# A nanobody interface on a SiaC family regulatory phosphoprotein

The nanobody covered a mixed surface on its target, a bacterial SiaC family regulatory phosphoprotein domain-containing protein. The site comprised tyrosine-rich loops, a pair of serines at the start of one helix, and an acidic stretch of another.

Target sequence: MENLIIHATEYTPHIAFDVEKNILEIKGYSYPENAMAFYAPMFDWLHGYFSRLKSQADILLNIEIIYFNSSSSKVLLDLFDLLNEQTLNKGIQSTVNWIYEEEDEDMLEFGQEFQEDFPSITFHFVKKHSE

Starting nanobody: EVQLLESGGGEVQPGGSLRLSCAASGFTFSSYHMSWYRQAPGKQREWVSTIFYKGITFYAESVKGRFTISRDNAKNTLYLQMSSLRAEDTAVYYCAKLGRKVGGEDPASVDYWGQGTLVTVKP

The two are predicted to dock like this:
């Protein structure tokens, strides 16, 4: 299957999924007016990706979202639920690099809350320096 | 007590301009994201624009390029400069204080609403 590439806009993130490396990247602002419509292609792609992914595979997610709206946070919950299902069903191990600006304590807290909700996913909190 | 008091609404011809103001009190204004919403008769309240506490702005597609959100933290005041007004912009406009979390497009993310100010664009 081909890689997924969605280019960033002022209000929506860059999304790049590399099938050969098993690296998923989401970067930028996530402030879509209709988050379900914006992210639907990502979830459709992911369902196909996981249907082909062999058991015991390792997946890396690089999440570097600067700001996101309320509906985008629900999308992240749905994404982590999907990853958790793959762990339970196929033993797939997911690692998340939660990349956040050094001074953004709210974004760090979001990542820590997700970590608490999904103990089967390994989180690394990666501080990004402003300069 | 948190208070949000909108002003600046009125009647205007198509293509006209209005500037809405929202005087905020009862909280540390400079620490919170702020939004404008609007509600046309018979419709659901819809998001118009958000300004983050650090000044980053977002706009609904229907108003992008015509409306400008801004804030004056020294005066605890939120603004909406509206230009090139159209009949479909007729609505009650609401000032909204958001919580400390990210959000703003979903009315459920609003902590406190203003009372609203009516904008009427004549046909």
């Amino acid at each position: 299957m081909e890689n997924l590439i969605i280019h960033a806009t002022e209000y929506t993130p860059h999304i790049a999924f590399d099938v050969e490396k098993n690296i998923l990247e989401i970067k930028g602002y996530s402030y879509p007016e209709n988050a379900m419509a914006f992210y639907a292609p990502m979830f459709d792609w992911l369902h196909g990706y996981f249907s082909r992914l062999k058991s015991q595979a390792d997946i890396l997610l690089n999440i570097e979202i600067i700001y996101f709206n309320s509906s985008s946070s629900k999308v992240l919950l749905d994404l982590f639920d999907l990853l958790n299902e793959q762990t339970l069903n196929k033993g797939i191990q997911s690692t998340v690099n939660w990349i956040y600006e050094e001074e953004d304590e709210d974004m760090l807290e979001f990542g820590q809350e997700f970590q608490e909700d999904f103990p089967s996913i390994t989180f690394h909190f990666v501080k990004k320096h402003s300069e | 007590e948190v208070q949000l008091l909108e002003s600046g609404g009125g009647e205007v011809q198509p293509g006209g301009s209005l500037r809405l103001s929202c005087a905020a009190s009862g909280f540390t204004f400079s620490s919170y994201h702020m939004s404008w919403y609007r509600q046309a008769p018979g419709k659901q309240r819809e998001w118009v624009s958000t300004i983050f506490y650090k000044g980053i702005t977002f706009y609904a597609e229907s108003v992008k390029g015509r409306f400008t959100i801004s804030r004056d933290n020294a005066k605890n005041t939120l603004y909406l400069q509206m230009s090139s007004l159209r009949a479909e912009d007729t609505a009650v406009y609401y000032c909204a204080k958001l919580g400390r979390k990210v959000g703003g497009e979903d009315p459920a993310s609003v902590d406190y609403w203003g009372q609203g100010t009516l904008v009427t664009v004549k046909p």

Residues are numbered sequentially along each chain, not by an antibody scheme, and all replacements were in the binder. Every structure and binding effect was computed and would need checking by experiment. Each mutant was made from, and compared with, the best design so far, called the working design.

## CDR3 and the surface around target S70

Here G103K lowered predicted binding. The backbone of G103, in CDR3, had hydrogen-bonded to target Y31. The mutant could not be placed reliably, but a long side chain may not have fitted where the loop ran so close to the target.

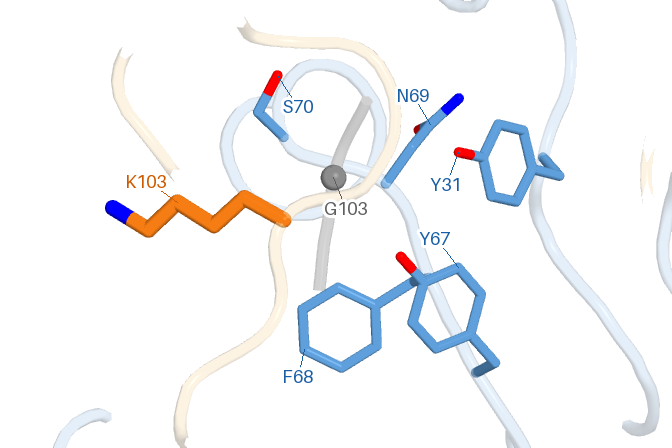
G103K near target Y31 and Y67 to S70, with the old side chain gray, the new one orange and target residues blue. Dashes in these pictures mark polar contacts in a single prediction; the text counts only contacts that most of the models share.

It seemed from the prediction that the D106N mutant bound less strongly than the working design. Binder D106 had only grazed target S70, and the asparagine's position was uncertain, so the contacts did not explain the cost of removing this charge.

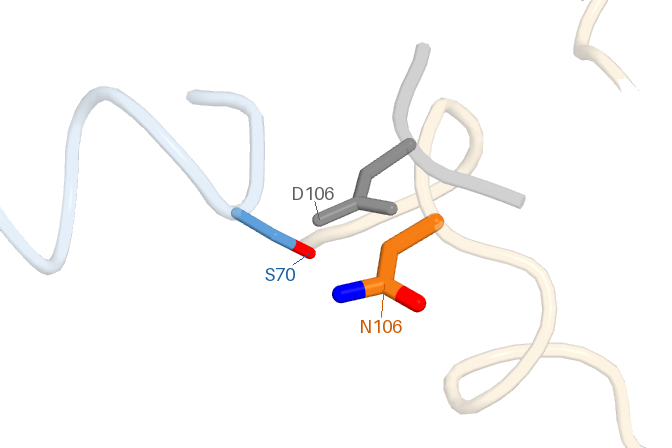
Binder D106N beside target S70.

The K101R mutant was expected to bind less avidly than the working design. Binder K101 had no consistent partner, and the mutant gave no dependable structure. Both residues are positive, and the loss went unexplained.

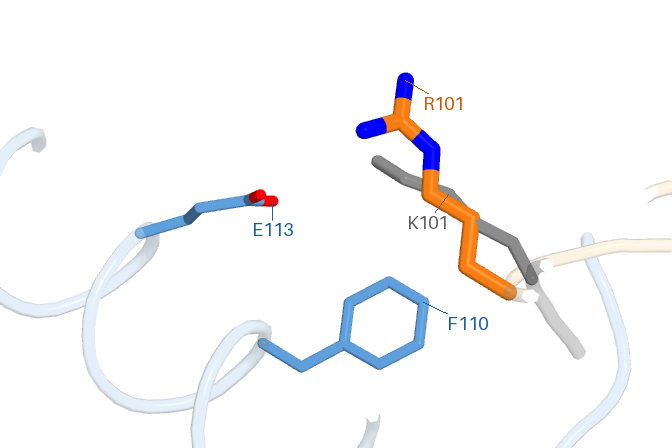
K101R laid onto the earlier design's pose, near target F110 and E113.

K54N+E105D was likely an improvement in predicted binding, and it became the working design. In CDR2, K54 had only brushed target E103, whereas N54 hydrogen-bonded to target Y67. In CDR3, D105 kept the glutamate's packing against target N69 and its hydrogen bonds to S71 and the S70 and S71 backbone, and added one to N69. A carboxylate suits the exposed amides at the start of a helix, and the shorter one may have drawn the loop closer.

Nearby, binder G103 gained a backbone-to-backbone bond with target S70, G104 took over its bond to target Y31, and I56 lost contact with target Y29. Neither replacement was tested alone, so the credit belonged to the pair.

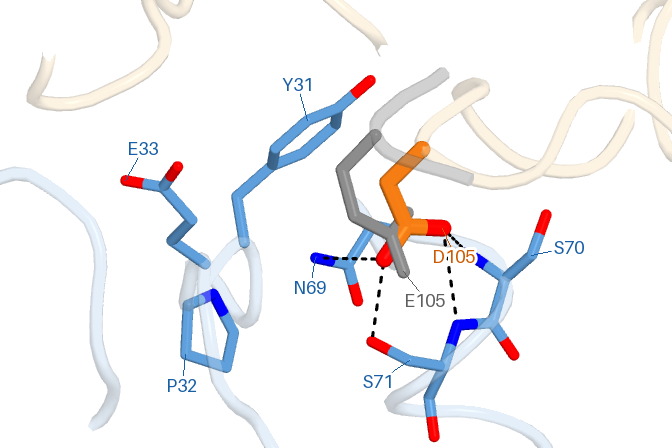
E105D among target Y31, N69, S70 and S71.

## The target's tyrosines and acidic helix

With I56M+K101R, predicted binding weakened. In the new working design, I56 rested against target Y67, while K101 lay against target E109 and formed a salt bridge with E113. No reliable arrangement emerged for the mutant, and either the flexible methionine or the broader arginine could have been responsible.

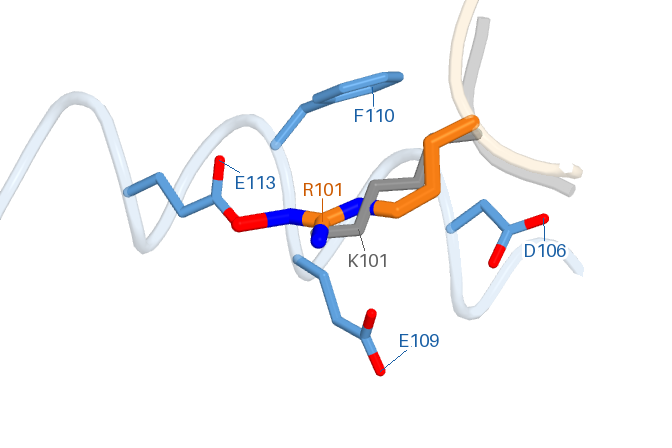
K101R near target D106, E109, F110 and E113.

Here G103F sharply lowered computed binding. Binder G103 had been bonded, backbone to backbone, with target F68 and S70. The mutant's contacts were uncertain, but such a close approach probably left little room for a ring.

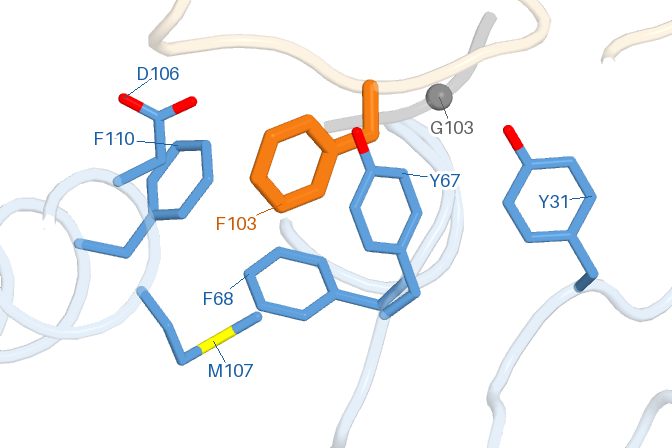
G103F among target Y31, F68, M107 and F110.

The F58W+R100N mutant seemed, as modelled, to bind far less strongly than the working design. F58, in CDR2, had nestled among target Y11, Y29, Y31 and Y67, and R100, in CDR3, had formed a salt bridge with target D106. Tryptophan may have crowded the tyrosines, and asparagine lacks the charge for that bridge. The mutant had no trustworthy structure, and the two effects were not separated.

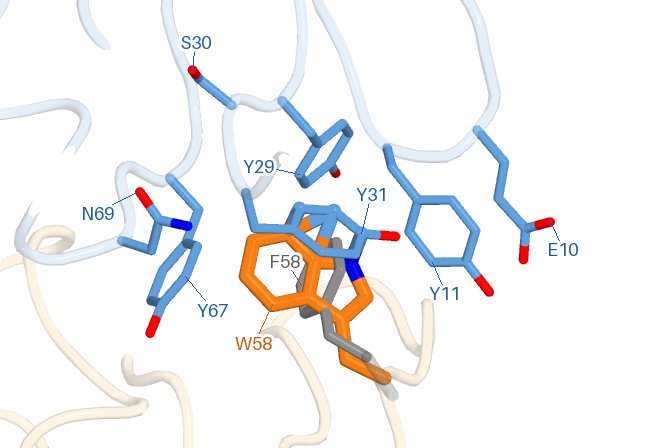
F58W among target Y11, Y29, Y31 and Y67.

The I56D mutant was predicted to bind less avidly than the working design. Binder I56 had offered a nonpolar surface to target Y67. The aspartate's placement was unresolved, but a charged group that prefers water was probably a poor partner for that ring.

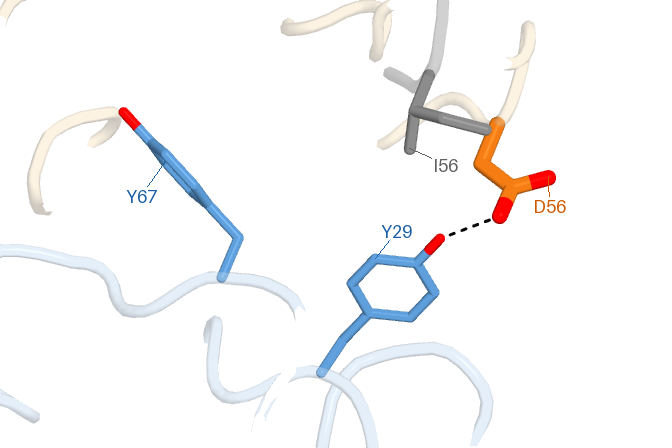
I56D beside target Y29 and Y67.

F58P was likely a setback for modelled binding. It removed the binder ring that had lain within the target's tyrosine cluster. Proline also restricts the backbone, so without a settled structure, lost packing and a distorted CDR2 both remained plausible.

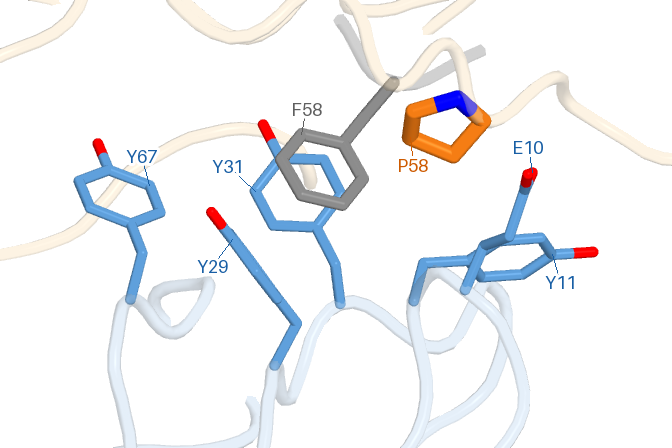
F58P among target Y11, Y29, Y31 and Y67.

## CDR3 against the target's helices

With D106N, now made alongside N54 and D105, predicted binding weakened greatly. Binder D106 again had only marginal contact with target S70, and the mutant's position was again unclear. The repeated loss suggested a role for the negative charge that these contacts did not reveal.

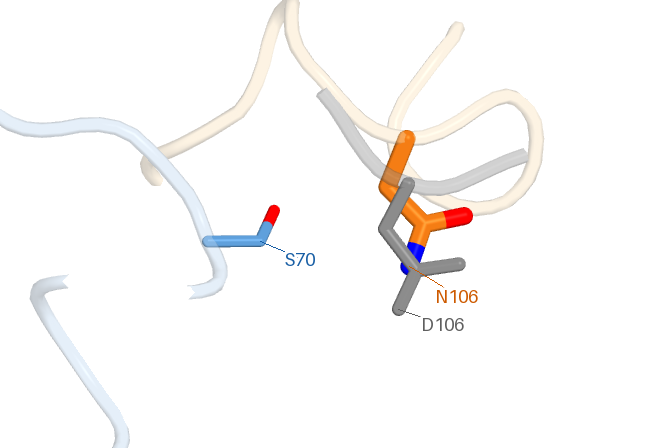
Binder D106N next to target S70.

Here K101I+G103S greatly lowered predicted binding. Isoleucine removed the charge that had paired with target E113, and serine added a side chain where the binder's backbone had met target F68 and S70. Either could have unsettled CDR3, though the model was too uncertain to show how.

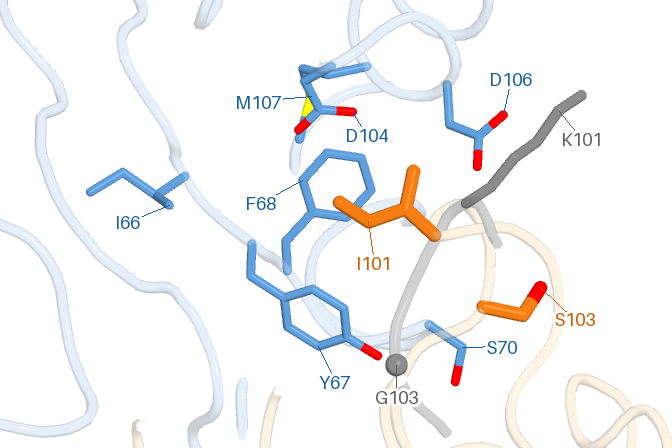
K101I+G103S near target F68, S70, D106 and M107.

It seemed from the computation that the Y59F+G103I mutant bound far less strongly than the working design. Y59, in CDR2, had bonded to target Y11 through its backbone, which phenylalanine could also do. That made the branched residue replacing G103 the likelier cause, although it was not tested alone and the mutant's contacts could not be assigned.

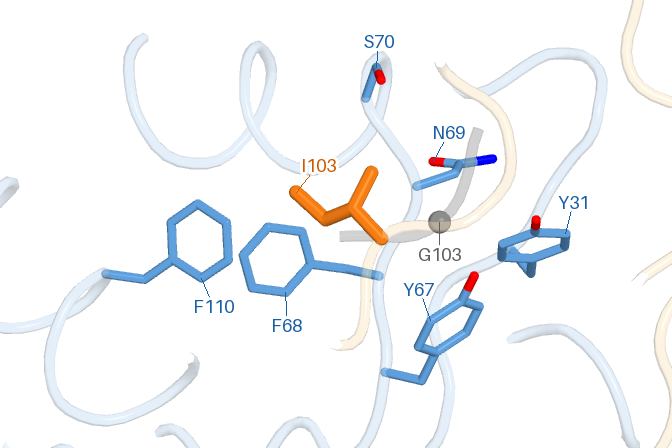
G103I among target Y31, F68, S70 and F110.

The K101L+G103E mutant was expected to bind far less avidly than the working design, and it had no well-defined placement. It gave up the lysine that had reached target E109 and E113 and put an acid where glycine had met the target's backbone. Both crowding and repulsion from the acidic helix may have contributed.

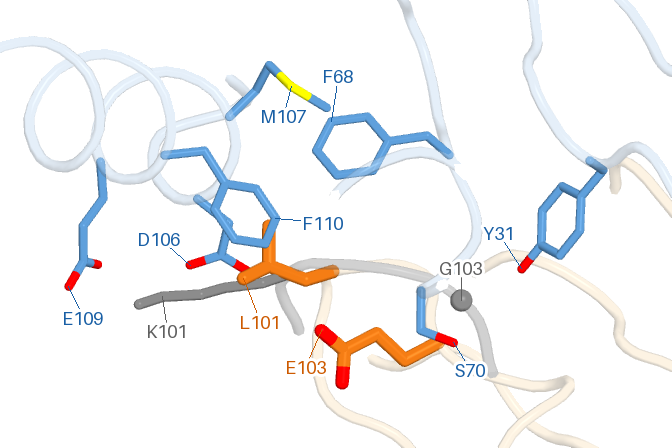
K101L+G103E near target F68, S70, D106 and E109.

## CDR2 between target D106 and the tyrosines

Y53K was likely a large improvement in predicted binding, and it was carried forward. Binder Y53 had made no lasting contact, whereas K53 formed a salt bridge with target D106. A long, positive side chain apparently let this position use the acidic helix. Elsewhere, binder D106 gained a backbone hydrogen bond to target S70, and framework K64 lost its packing against target Y11.

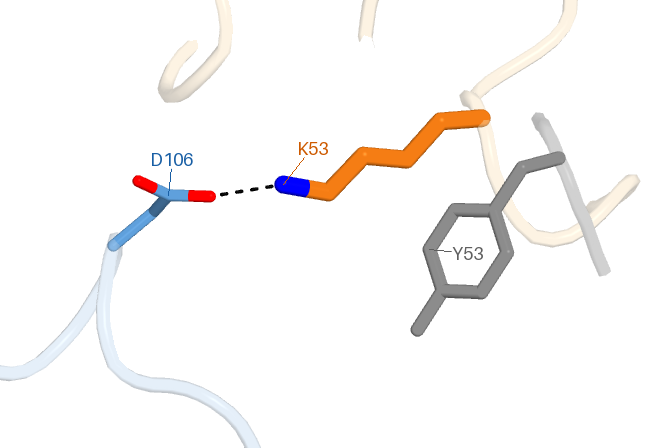
Y53K beside target D106.

With I56V, predicted binding improved, and this mutant became the working design. Both residues lay against target Y67, so the contacts did not explain the gain. Valine keeps the branched, nonpolar shape with one carbon fewer and may have fitted more easily.

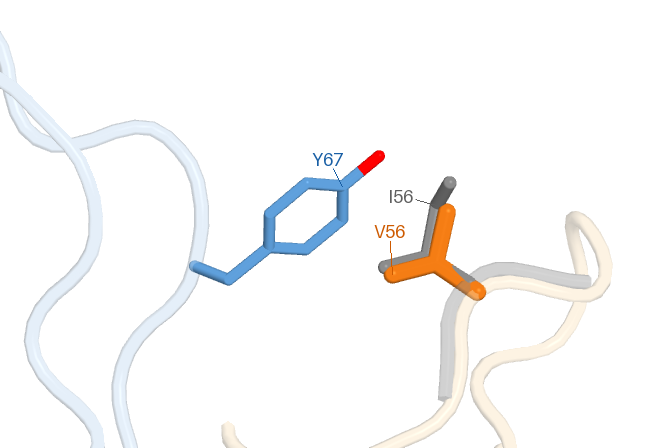
I56V beside target Y67.

Here V56I+F58V lowered computed binding by a wide margin. Binder V58 still touched target Y11 and Y31 but no longer reached Y29 or Y67, and binder residue 56 shifted from Y67 to Y29. CDR3 changed too, as K101 lost its packing and salt bridge with target E109 and V102 lost contact with target S70. The drop exceeded the earlier difference between isoleucine and valine, suggesting that the missing ring contributed.

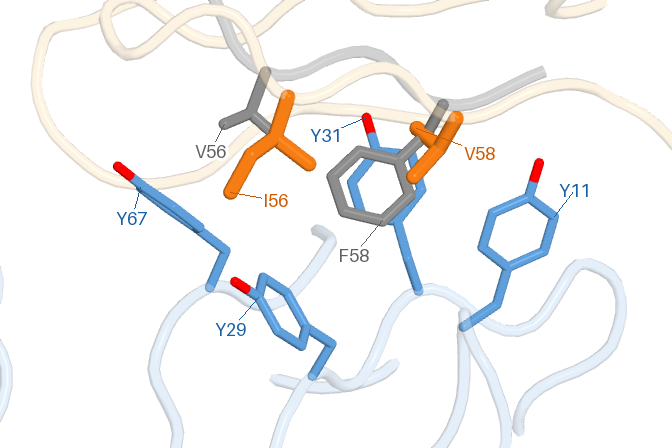
V56I+F58V among target Y11, Y29, Y31 and Y67.

The V56L+F58L mutant appeared in the prediction to bind far less strongly than the working design. Binder V56 and F58 had shared target Y67, with F58 also meeting the neighboring tyrosines. The leucines could not be located with confidence, but the result suggested that this patch needed a particular shape as well as nonpolar character.

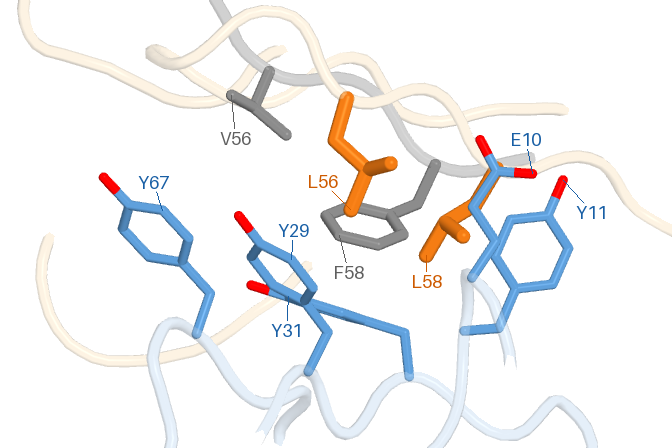
V56L+F58L among target Y11, Y29, Y31 and Y67.

The V56S+G103F mutant was predicted to bind far less avidly than the working design. Binder F103 lay against target F68, M107 and F110 and made a backbone bond to Y31, but the glycine's backbone pairing with F68 and S70 was gone. Binder S56 left target Y67 to touch and hydrogen-bond Y29, and the bond from binder N54 moved the same way. Binder H33 and N54 gained packing against target Y67, while F58 lost it and K64 lost its salt bridge with target E10. The new contacts apparently did not make up for those lost, in keeping with the result for G103F alone.

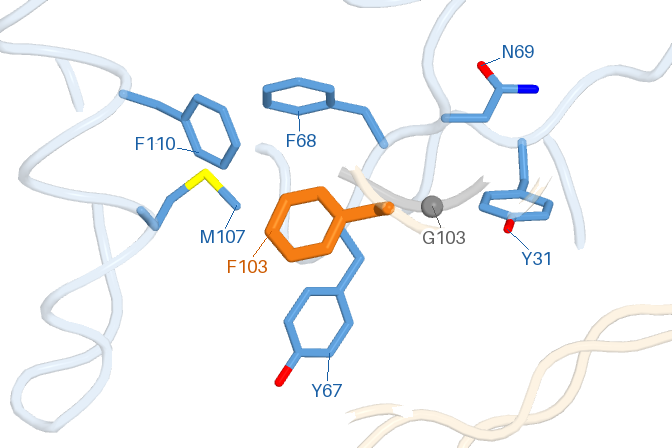
G103F near target Y31, F68, M107 and F110.

## The whole interface

The best design of the series carried Y53K+K54N+I56V+E105D. It ranked far above the start in predicted binding, and its interface was modelled with confidence.

Final nanobody: EVQLLESGGGEVQPGGSLRLSCAASGFTFSSYHMSWYRQAPGKQREWVSTIFKNGVTFYAESVKGRFTISRDNAKNTLYLQMSSLRAEDTAVYYCAKLGRKVGGDDPASVDYWGQGTLVTVKP

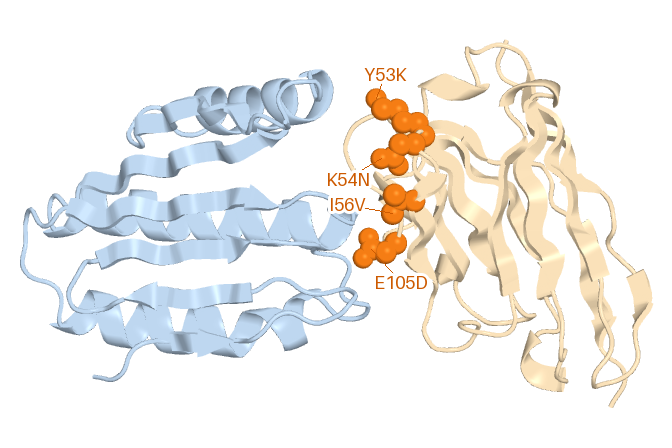
The final complex, with the target pale blue, the binder pale orange and side chains that differ from the start as orange spheres.

On the target's tyrosines, the predictions favored phenylalanine at binder position 58 and a small, branched, nonpolar valine at 56. Binder W47, T50 and F52 also met target Y31, though they were never varied. N54, which bonded to target Y67, was favored jointly with D105, the short acid that engaged target N69 to S71.

Along the acidic helix, the favored side chains were positive, with binder K53 facing target D106 and binder K101 facing target E109 and E113. Binder V102 lay against target F68 and F110, and glycine at 103 let the two backbones pair. Aspartate was preferred at binder position 106, which formed a salt bridge with target K74 in the final model.

The predictions argued against any side chain at binder position 103, aspartate at 56, arginine at 101 and asparagine at 106. Every mutant that replaced F58 or K101 also ranked lower, although most of those carried a second replacement.